Engineer: What is the target, and where does the binder sit on it?

Analyst: It is a response regulator receiver protein from Pseudoalteromonas, possibly just one domain of it. The binder, a nanobody, covers a patch of strands and the loops beside them. All structures and outcomes here come from a model: plausible, but untested by experiment.

Engineer: The target sequence is: MIKKTLLSLGCILALSSFGAFASGKWHTSKINSVYPTSQGGFVLTFKTNAPDCSQAINAVNKYHYVEVNKHSMTIEGANKIYSLALMAAASGKAMSFYYDSTSDKCYINRAHVQF

The starting nanobody is: DVQLVESGGGLVQAGGSLRLSCAASGFTFSNYIMYWGRQAPGKGREWVSGINNDGDITAYASSVKGRFTISRDNAKNTLYLQMNNLKPEDTALYYCVKLLFPVDGPPSDDGDDFYWGQGTQVTVSS

The predicted pose of the binder on its target:
């Protein structure tokens, strides 16, 4: 019994070391623009560029997309982030956002505003 | 009518400097992201630099970063490109470029969202 329990613990530890890597980055800035689209998503730009958002030079202000049914984004998730973005923009507060630094869309999946 | 009138091009020795200007009219200049583009002989158009409407965020092609400086004067409706340490490979027709539409947003589906001026020639001799 004890040897089987130790082998189970060893397997559990090995499985936990295969956990997902964090692929996103956090950036914090005041919002520059909010641009909703007819597909139910939107695009944000910020007063400061996220340093790991790699886009072509013609994206002077980097574009951060939220696209419904892409990048694991639901319409409910998009609407919640949109509401938070409108509040941050209207109140002049910075928004912290978690974006995909490996995508040329620099997708936002999470956002946060500190009051 | 939108007009972009570039000036300040010319012939210069390698290592020299030039300052390009673009006089803009027919639109509210301070509402637009502005760009410099160029086309070398026998090559396609390429982006050189861009600047946001307020002038506080700039972008540069890797080939010109550290040598070229984009700026704007919104009171004078003028875009600038200071070009230092010029190289023969900088020889091109340089264009002032504006977004076709007035909104600061991502490009449309077709990619032809830009108004290009007539250009000013820059020739760098070795």
């Amino acid at each position: 019994m004890i040897k089987k329990t130790l082998l189970s613990l060893g397997c559990i530890l090995a499985l936990s070391s295969f956990g997902a890597f964090a692929s996103g980055k956090w950036h914090t800035s005041k919002i520059n623009s909010v641009y909703p689209t007819s597909q139910g998503g939107f695009v944000l730009t910020f007063k400061t560029n996220a340093p790991d958002c790699s886009q072509a030079i013609n994206a002077v202000n980097k574009y951060h997309y939220v696209e419904v049914n892409k990048h694991s984004m639901t319409i409910e998730g998009a609407n919640k982030i949109y509401s938070l973005a409108l509040m941050a923009a209207a109140s002049g507060k910075a928004m912290s956002f978690y974006y995909d630094s490996t995508s040329d869309k620099c997708y936002i999946n999470r956002a946060h505003v500190q009051f | 009518d939108v007009q972009l009138v570039e000036s300040g091009g010319g012939l210069v020795q390698a290592g020299g400097s030039l300052r390009l200007s673009c006089a803009a009219s027919g639109f509210t200049f301070s509402n637009y992201i502005m760009y410099w583009g160029r086309q070398a002989p026998g090559k396609g158009r390429e982006w050189v630099s861009g600047i946001n409407n307020d002038g506080d965020i700039t972008a540069y092609a890797s080939s010109v970063k550290g040598r070229f400086t984009i700026s704007r004067d919104n009171a004078k409706n003028t875009l600038y490109l200071q070009m230092n340490n010029l190289k023969p490979e900088d020889t091109a027709l340089y264009y002032c470029v504006k977004l076709l539409f007035p909104v600061d947003g991502p490009p449309s589906d077709d990619g032809d969202d830009f108004y290009w001026g007539q250009g000013t020639q820059v020739t760098v001799s070795s």

Numbering is sequential along each chain, with no antibody scheme. What touches what?

Analyst: The binder's CDR1, CDR2 and framework Trp47 meet a target loop bearing Ile57, Asn58 and Val60. CDR3 lies against the target's Tyr35, Val43 and Tyr63. Each variant is compared with the template, the best design so far, and mutations are always in the binder.

Engineer: What about Val103 to Thr with Phe114 to Ser, in CDR3?

Analyst: Val103 grazes the target's Tyr35, and Phe114 its Asn58. Computed binding goes down sharply, and no reliable pose emerges. Both mutations replace hydrophobic side chains with polar ones, perhaps removing support for CDR3.

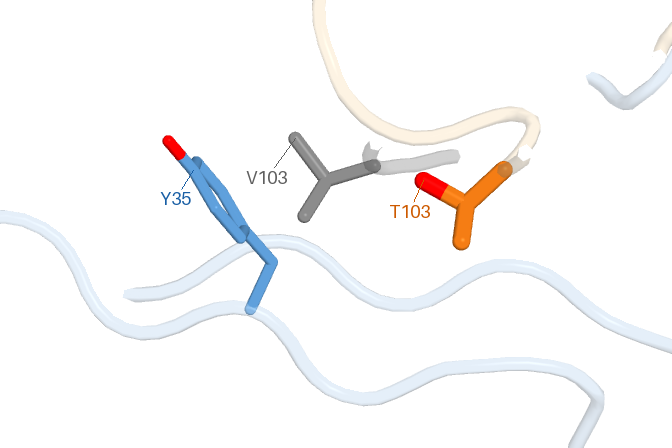
Val103 to Thr near the target's Tyr35, with the old side chain gray, the new one orange and target residues blue. Only one of the repeated predictions is pictured each time, with dashes for its possible hydrogen bonds; the discussion ignores those that don't recur across predictions.

Engineer: And Ile33 to Thr in CDR1, with Ala59 to Thr in CDR2?

Analyst: Ile33 rests on the target's Val60, and Ala59 on its Ile57. The pair is predicted to be advantageous and becomes the template. Thr33 keeps the Val60 contact. Thr59 packs against both target residues and hydrogen-bonds to the backbone of Ile57. Threonine's methyl and hydroxyl seem suited to a hydrophobic loop with exposed backbone, though either mutation may contribute.

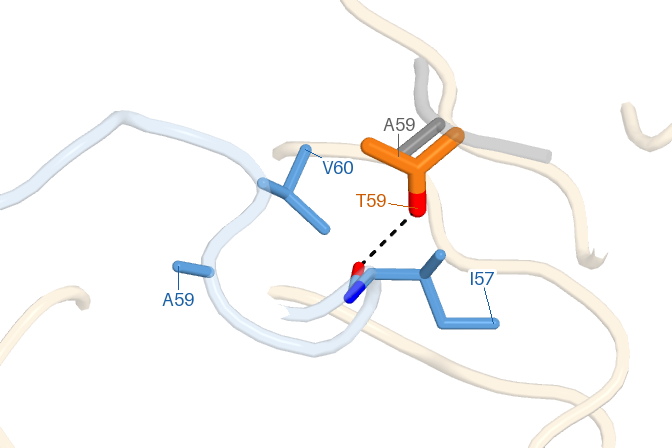
Ala59 to Thr beside the target's Ile57, Ala59 and Val60.

Engineer: What does Asp104 to Gly do in CDR3?

Analyst: In this template the aspartate only brushes the target's Asn32, Ser33, Thr45, Asn61 and Tyr63. Predicted affinity rises, so glycine is carried forward. Its backbone hydrogen-bonds to the target's Tyr63. Shedding a poorly paired charge and gaining flexibility may let the loop settle closer.

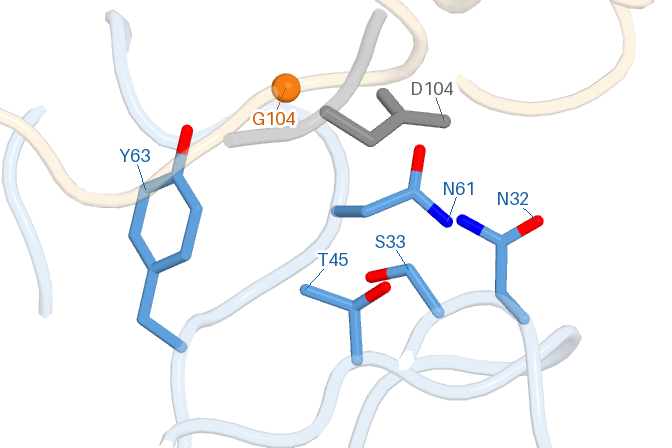
Asp104 to Gly among the target's Asn32, Ser33, Thr45, Asn61 and Tyr63.

Engineer: How about Asn53 to Pro in CDR2, with Asp113 to Tyr in CDR3?

Analyst: Neither original residue has a lasting contact with the target. Computed binding goes down, and the template stays. The replacements make no lasting contact either, so the interface offers no explanation.

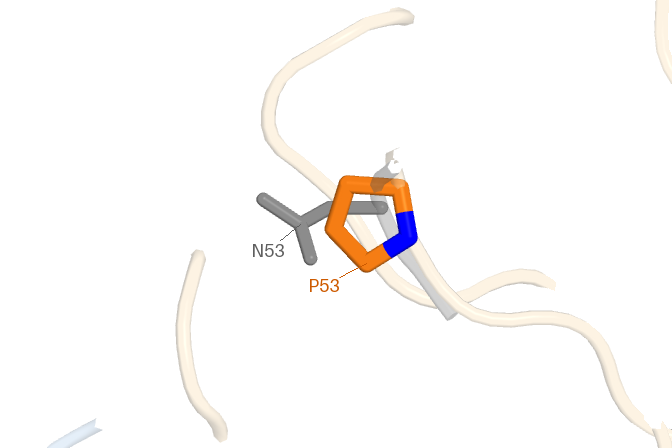
Asn53 to Pro, with no target residue near enough to draw.

Engineer: Take Ile51 to Glu and Ile57 to Asp, both in CDR2.

Analyst: Ile51 skims the target's Val60, while the binder's Ile57 packs against the target's Asn49 and Val60. This is predicted to be very damaging, leaving the placement uncertain. Carboxylates are probably costly near valine, and position 51 usually faces a nanobody's core.

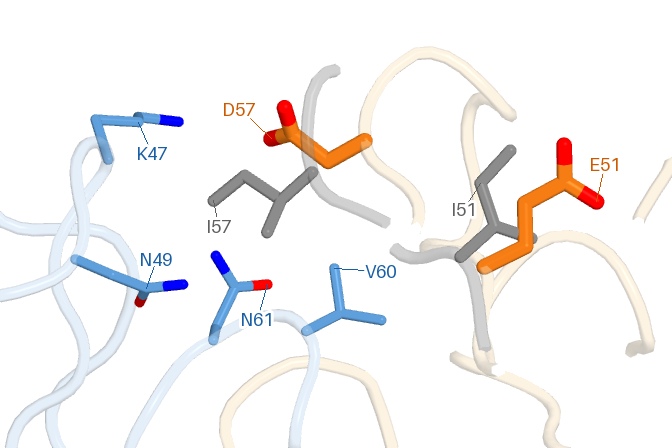
Ile57 to Asp and Ile51 to Glu near the target's Lys47, Asn49, Val60 and Asn61.

Engineer: What of Leu99 to Tyr, Gly105 to Ile and Phe114 to Tyr, all in CDR3?

Analyst: Leu99 and Gly105 lightly touch the target's Tyr63, and Phe114 its Asn58. Predicted affinity rises, and all three enter the template. Tyr99 remains marginal, but Ile105 packs against the target's Tyr35, and Tyr114 hydrogen-bonds to its Asn58. Covering an aromatic ring and giving an amide a partner could both help.

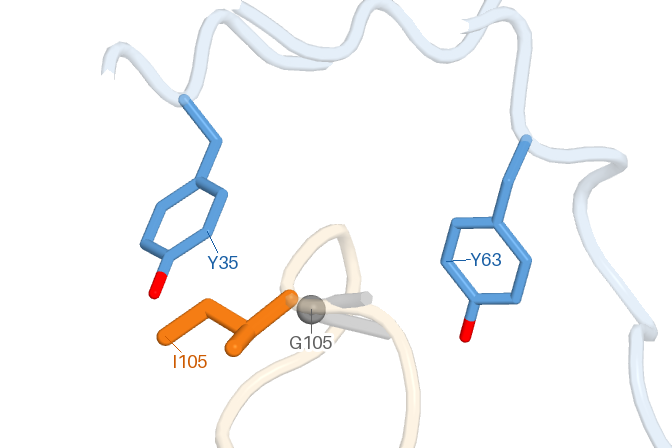
Gly105 to Ile beside the target's Tyr35 and Tyr63.

Engineer: Suppose Val103 to Phe, Gly104 to Arg and Pro106 to Asn come together.

Analyst: Val103 grazes the target's Asn32, Ser33 and Asn61, and Gly104 its Ser33, Tyr35, Thr45 and Tyr63. Pro106 nestles against the target's Tyr35, Val43, Tyr63 and Tyr65. Computed binding goes down steeply. Arg104 makes a backbone hydrogen bond to Tyr63, but Phe103 and Asn106 hold no steady contact. Losing proline's fit among the aromatic rings is a likely cost.

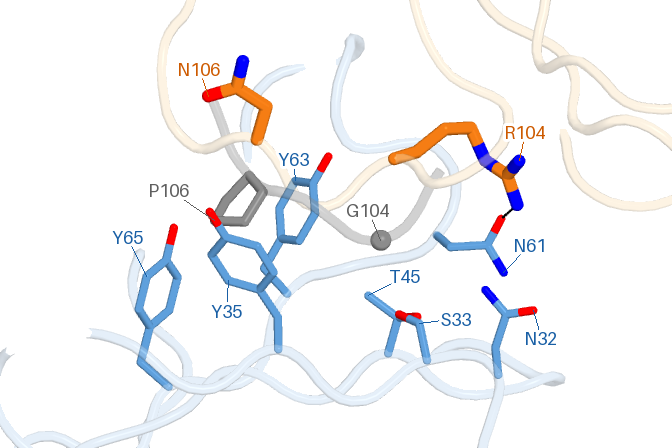
Gly104 to Arg and Pro106 to Asn, with target residues including Tyr35, Tyr63 and Tyr65.

Engineer: And Val103 to Phe with Ile57 to Leu?

Analyst: Val103 has the same light contacts, and the binder's Ile57 lies against the target's Asn49 and Val60. The combination is predicted to be advantageous, making a new template. Leu57 packs on the target's Asn61 instead, Phe103 has no stable partner, and Pro106 loses the target's Tyr65. These contacts do not clearly explain the gain, but Phe103 seems unlikely to have caused the previous drop by itself.

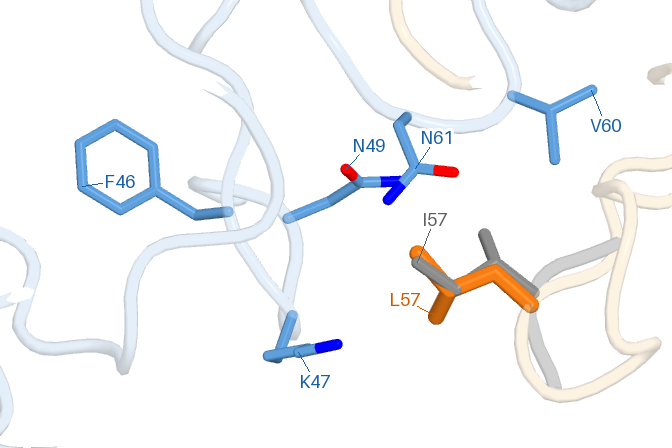
Ile57 to Leu near the target's Phe46, Lys47, Asn49, Val60 and Asn61.

Engineer: What happens with Thr58 to Ile in CDR2 and Ile105 to Leu?

Analyst: Thr58 skims the target's Val60, and Ile105 rests on its Tyr35. Predicted affinity falls. Ile58 stays peripheral, while Leu105 leaves that tyrosine and just brushes the target's Tyr63. Gly104 gains a backbone hydrogen bond to Tyr63, but Thr59 loses Val60. The lost packing may outweigh the added bond.

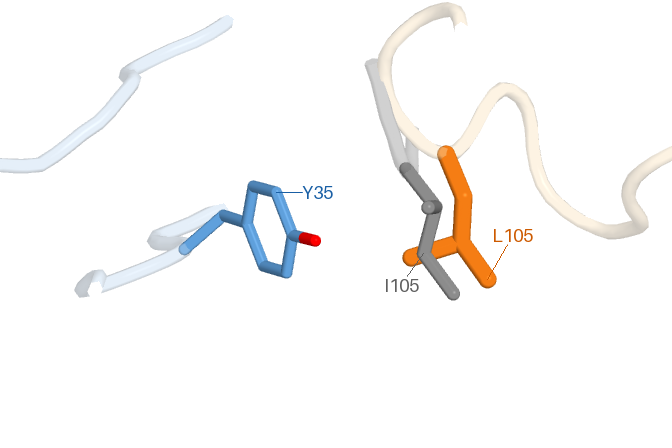
Ile105 to Leu beside the target's Tyr35.

Engineer: Consider Tyr99 to Ile, Ile105 to Ser and Pro106 to Trp.

Analyst: Tyr99 grazes the target's Tyr63, Ile105 covers its Tyr35, and Pro106 sits against its Tyr35, Val43 and Tyr63. The set is predicted to be severely damaging. Ile99 stays marginal, Ser105 disengages, and Trp106 moves to the target's Thr37, Gly41 and Glu67. Phe103 picks up the target's Tyr35, but Pro107 loses Tyr63, and the binder's Asn52 loses a hydrogen bond to the target's Asn61. Tryptophan may be too big for proline's place.

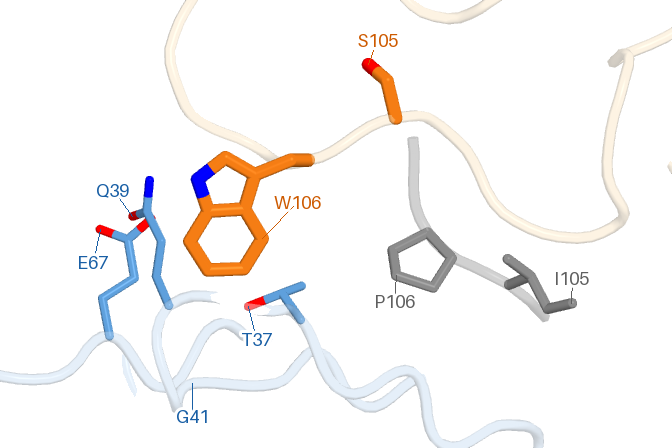
Pro106 to Trp and Ile105 to Ser, with the old binder laid onto the new pose, near the target's Thr37, Gln39, Gly41 and Glu67.

Engineer: What about the binder's own Tyr35 to Gln, in CDR1, with Pro107 to Leu in CDR3?

Analyst: That tyrosine packs against the target's Asn58 and hydrogen-bonds to its backbone, while Pro107 leans on the target's Tyr63. Computed binding goes far down. Gln35 keeps the bond without the packing, and Leu107 loses contact. Hydrogen bonds from Asn52 and Tyr114 vanish too. Asp54 gains a salt bridge to the target's Lys47, and Gly104 a backbone bond to Tyr63, but these apparently cannot replace what the rings provide.

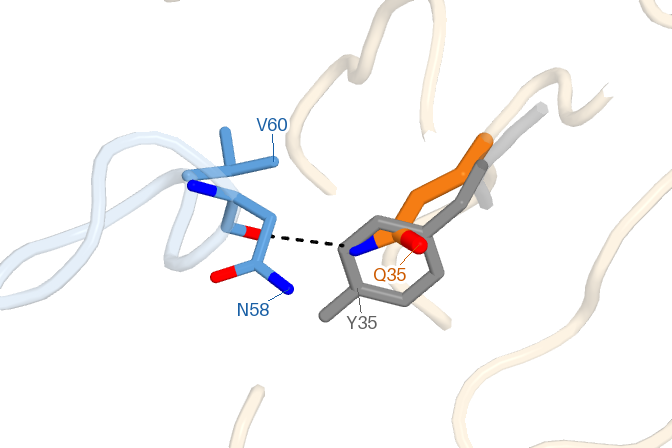
The binder's Tyr35 to Gln beside the target's Asn58 and Val60.

Engineer: And Tyr35 to Val, with Gly50 to Arg and Ile51 to Pro in CDR2?

Analyst: The binder's Tyr35 holds the target's Asn58, and the other two lightly touch its Val60. Predicted affinity falls heavily, with no dependable pose. Valine lacks the hydroxyl, arginine may crowd the target loop, and proline could disrupt the binder's strand.

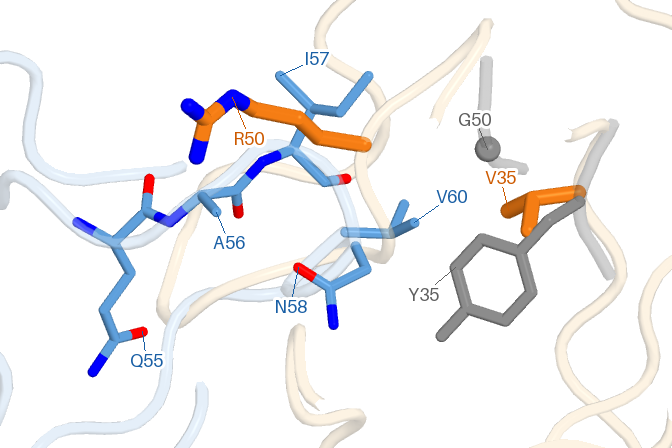
Tyr35 to Val and Gly50 to Arg, laid onto the template's pose, near the target's Ile57, Asn58 and Val60.

Engineer: What does Gly50 to Val do alone?

Analyst: Gly50 just reaches the target's Val60. The mutation is predicted to be strongly damaging. Val50 packs against the target's Ile57 and Val60, but Thr33 loses Val60, Thr59 loses its packing on Ile57, and Asn52 loses its bond to Asn61. The side chain seems to wedge the surfaces apart where glycine leaves room.

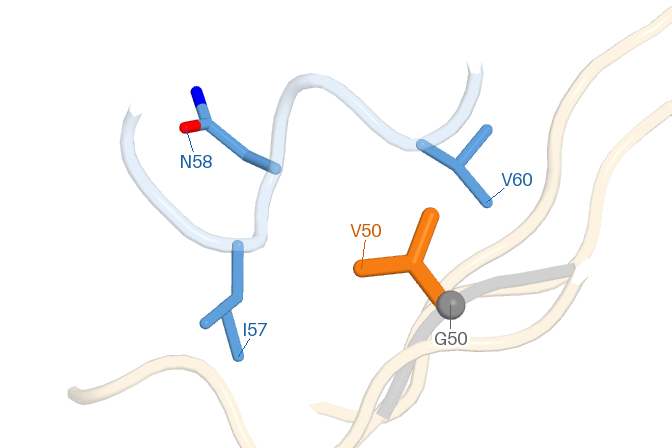
Gly50 to Val against the target's Ile57, Asn58 and Val60.

Engineer: Now Tyr35 to Arg, Ile51 to Phe and Asn52 to Gly?

Analyst: The binder's Tyr35 and Asn52 hydrogen-bond to the target's Asn58 backbone and Asn61 respectively, and Ile51 grazes its Val60. Computed binding goes down drastically, and the model finds no convincing placement. Changing both polar anchors could account for that, as could a bulkier residue in the core.

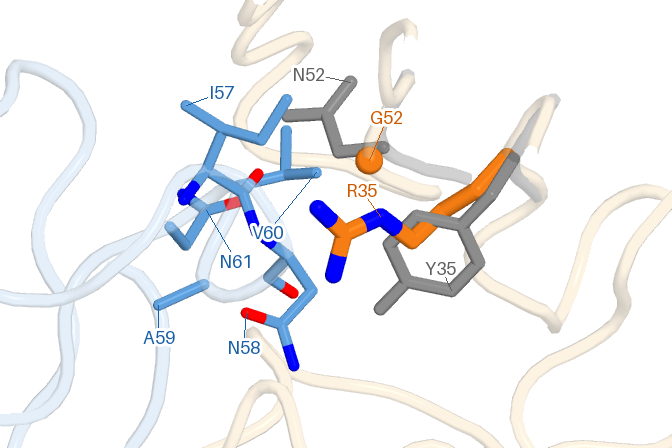
Tyr35 to Arg and Asn52 to Gly, laid onto the template's pose, near the target's Asn58, Val60 and Asn61.

Engineer: How do Ile105 to Val and Pro106 to Ala fare?

Analyst: Both original residues pack on the target's Tyr35, with proline also meeting its Val43 and Tyr63. Predicted affinity falls. Yet those contacts survive, and Ala106 adds the target's Tyr65. Smaller side chains may bury less surface, or the loop may miss proline's rigidity.

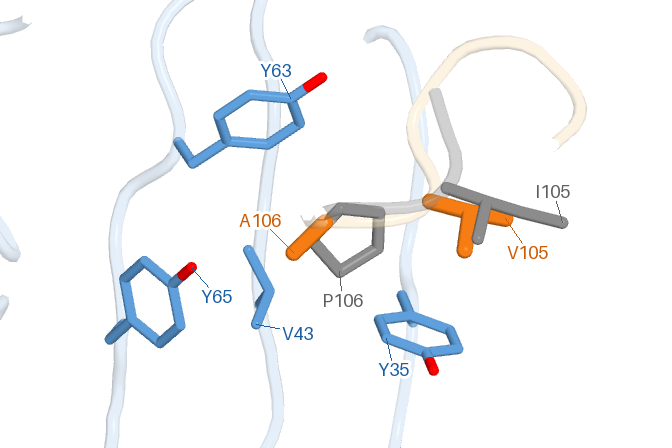
Pro106 to Ala and Ile105 to Val against the target's Tyr35, Val43, Tyr63 and Tyr65.

Engineer: And Thr59 to Ser with Pro106 to Ile?

Analyst: Thr59 bonds to the backbone of the target's Ile57 and packs on Ile57 and Val60; Pro106 occupies the same aromatic patch. The pair is predicted to be highly damaging. Ser59 loses only Val60 and Ile106 keeps proline's partners, while Asn52 loses its bond to the target's Asn61. Threonine's methyl and proline's hold on the backbone may both matter.

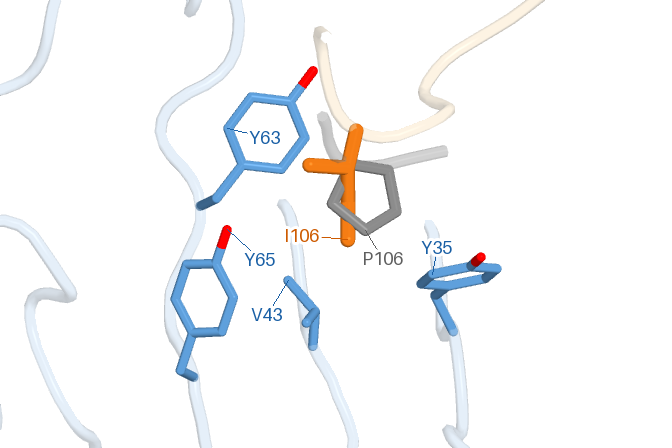
Pro106 to Ile among the target's Tyr35, Val43, Tyr63 and Tyr65.

Engineer: What about Tyr99 to Leu, Gly104 to Asn and Ile105 to Leu?

Analyst: Tyr99 brushes the target's Tyr63, Gly104 skims its Ser33, Thr45 and Tyr63, and Ile105 lies on its Tyr35. Computed binding goes down a long way. Leu99 loses contact, and Thr59 loses the target's Val60. However, Asn104 packs against and hydrogen-bonds to the target's Asn61, and Leu105 keeps Tyr35 while adding a backbone bond to Tyr63. The contacts leave so large a drop unexplained.

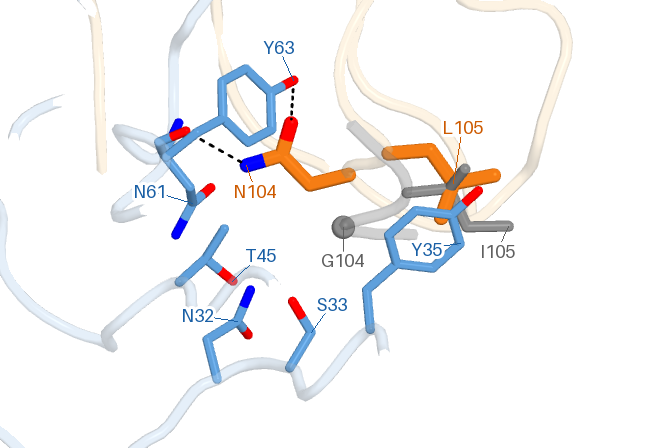
Gly104 to Asn and Ile105 to Leu, with target residues including Tyr35, Asn61 and Tyr63.

Engineer: And Gly50 to Met, Thr59 to Ser and Gly104 to Ala?

Analyst: Gly50 grazes the target's Val60, Thr59 grips its Ile57 and Val60, and Gly104 lightly touches its Ser33, Thr45 and Tyr63. Predicted affinity falls sharply, and no pose can be trusted. Crowding at position 50 would fit the valine result, though the other mutations may add to it.

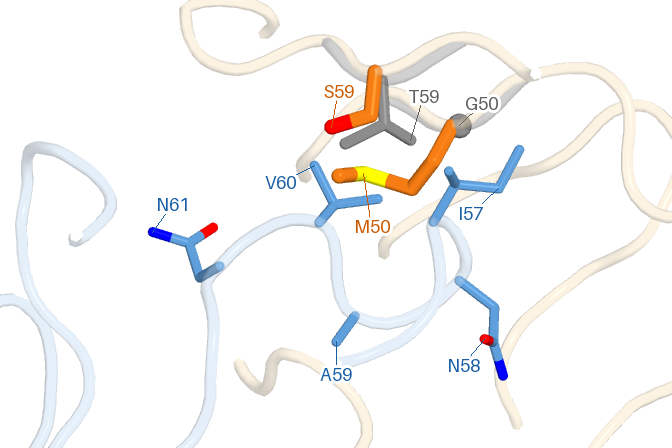
Thr59 to Ser and Gly50 to Met, laid onto the template's pose, near the target's Ile57, Asn58 and Val60.

Engineer: Which design comes out best overall?

Analyst: The template carrying Thr33, Leu57, Thr59, Tyr99, Phe103, Gly104, Ile105 and Tyr114. Its predicted binding is far better than the starting design's, and its interface is modelled with confidence.

Its sequence is: DVQLVESGGGLVQAGGSLRLSCAASGFTFSNYTMYWGRQAPGKGREWVSGINNDGDLTTYASSVKGRFTISRDNAKNTLYLQMNNLKPEDTALYYCVKYLFPFGIPPSDDGDDYYWGQGTQVTVSS

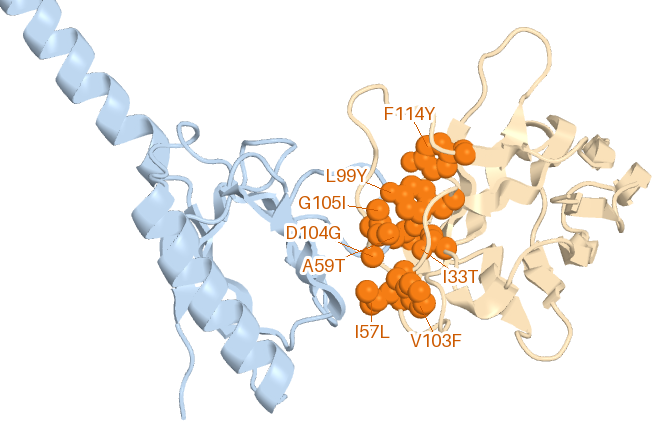
The final complex, with the target pale blue, the binder pale orange and side chains that differ from the start as orange spheres.

Engineer: So what does this target want from a binder?

Analyst: Around the target's loop from Ile57 to Asn61, the predictions favor close packing with well-placed hydrogen bonds. The binder's Tyr35, Trp47 and Tyr114 surround Asn58. Thr59 offers both a hydroxyl and a methyl, Thr33 covers Val60, and Asn52 and Leu57 meet Asn61. Gly50 leaves the loop room.

Against the target's Tyr35, Val43 and Tyr63, they favor a compact hydrophobic stretch of CDR3: Ile105, Pro106 and Pro107, preceded by a side-chain-free Gly104.

They disfavor side chains at binder position 50, acids at 51 and 57, and replacing its Tyr35 or either proline, although only the glycines at 50 and 104 are tested singly. Extra contacts are not enough: the predictions favor additions that leave the neighbouring anchors in place.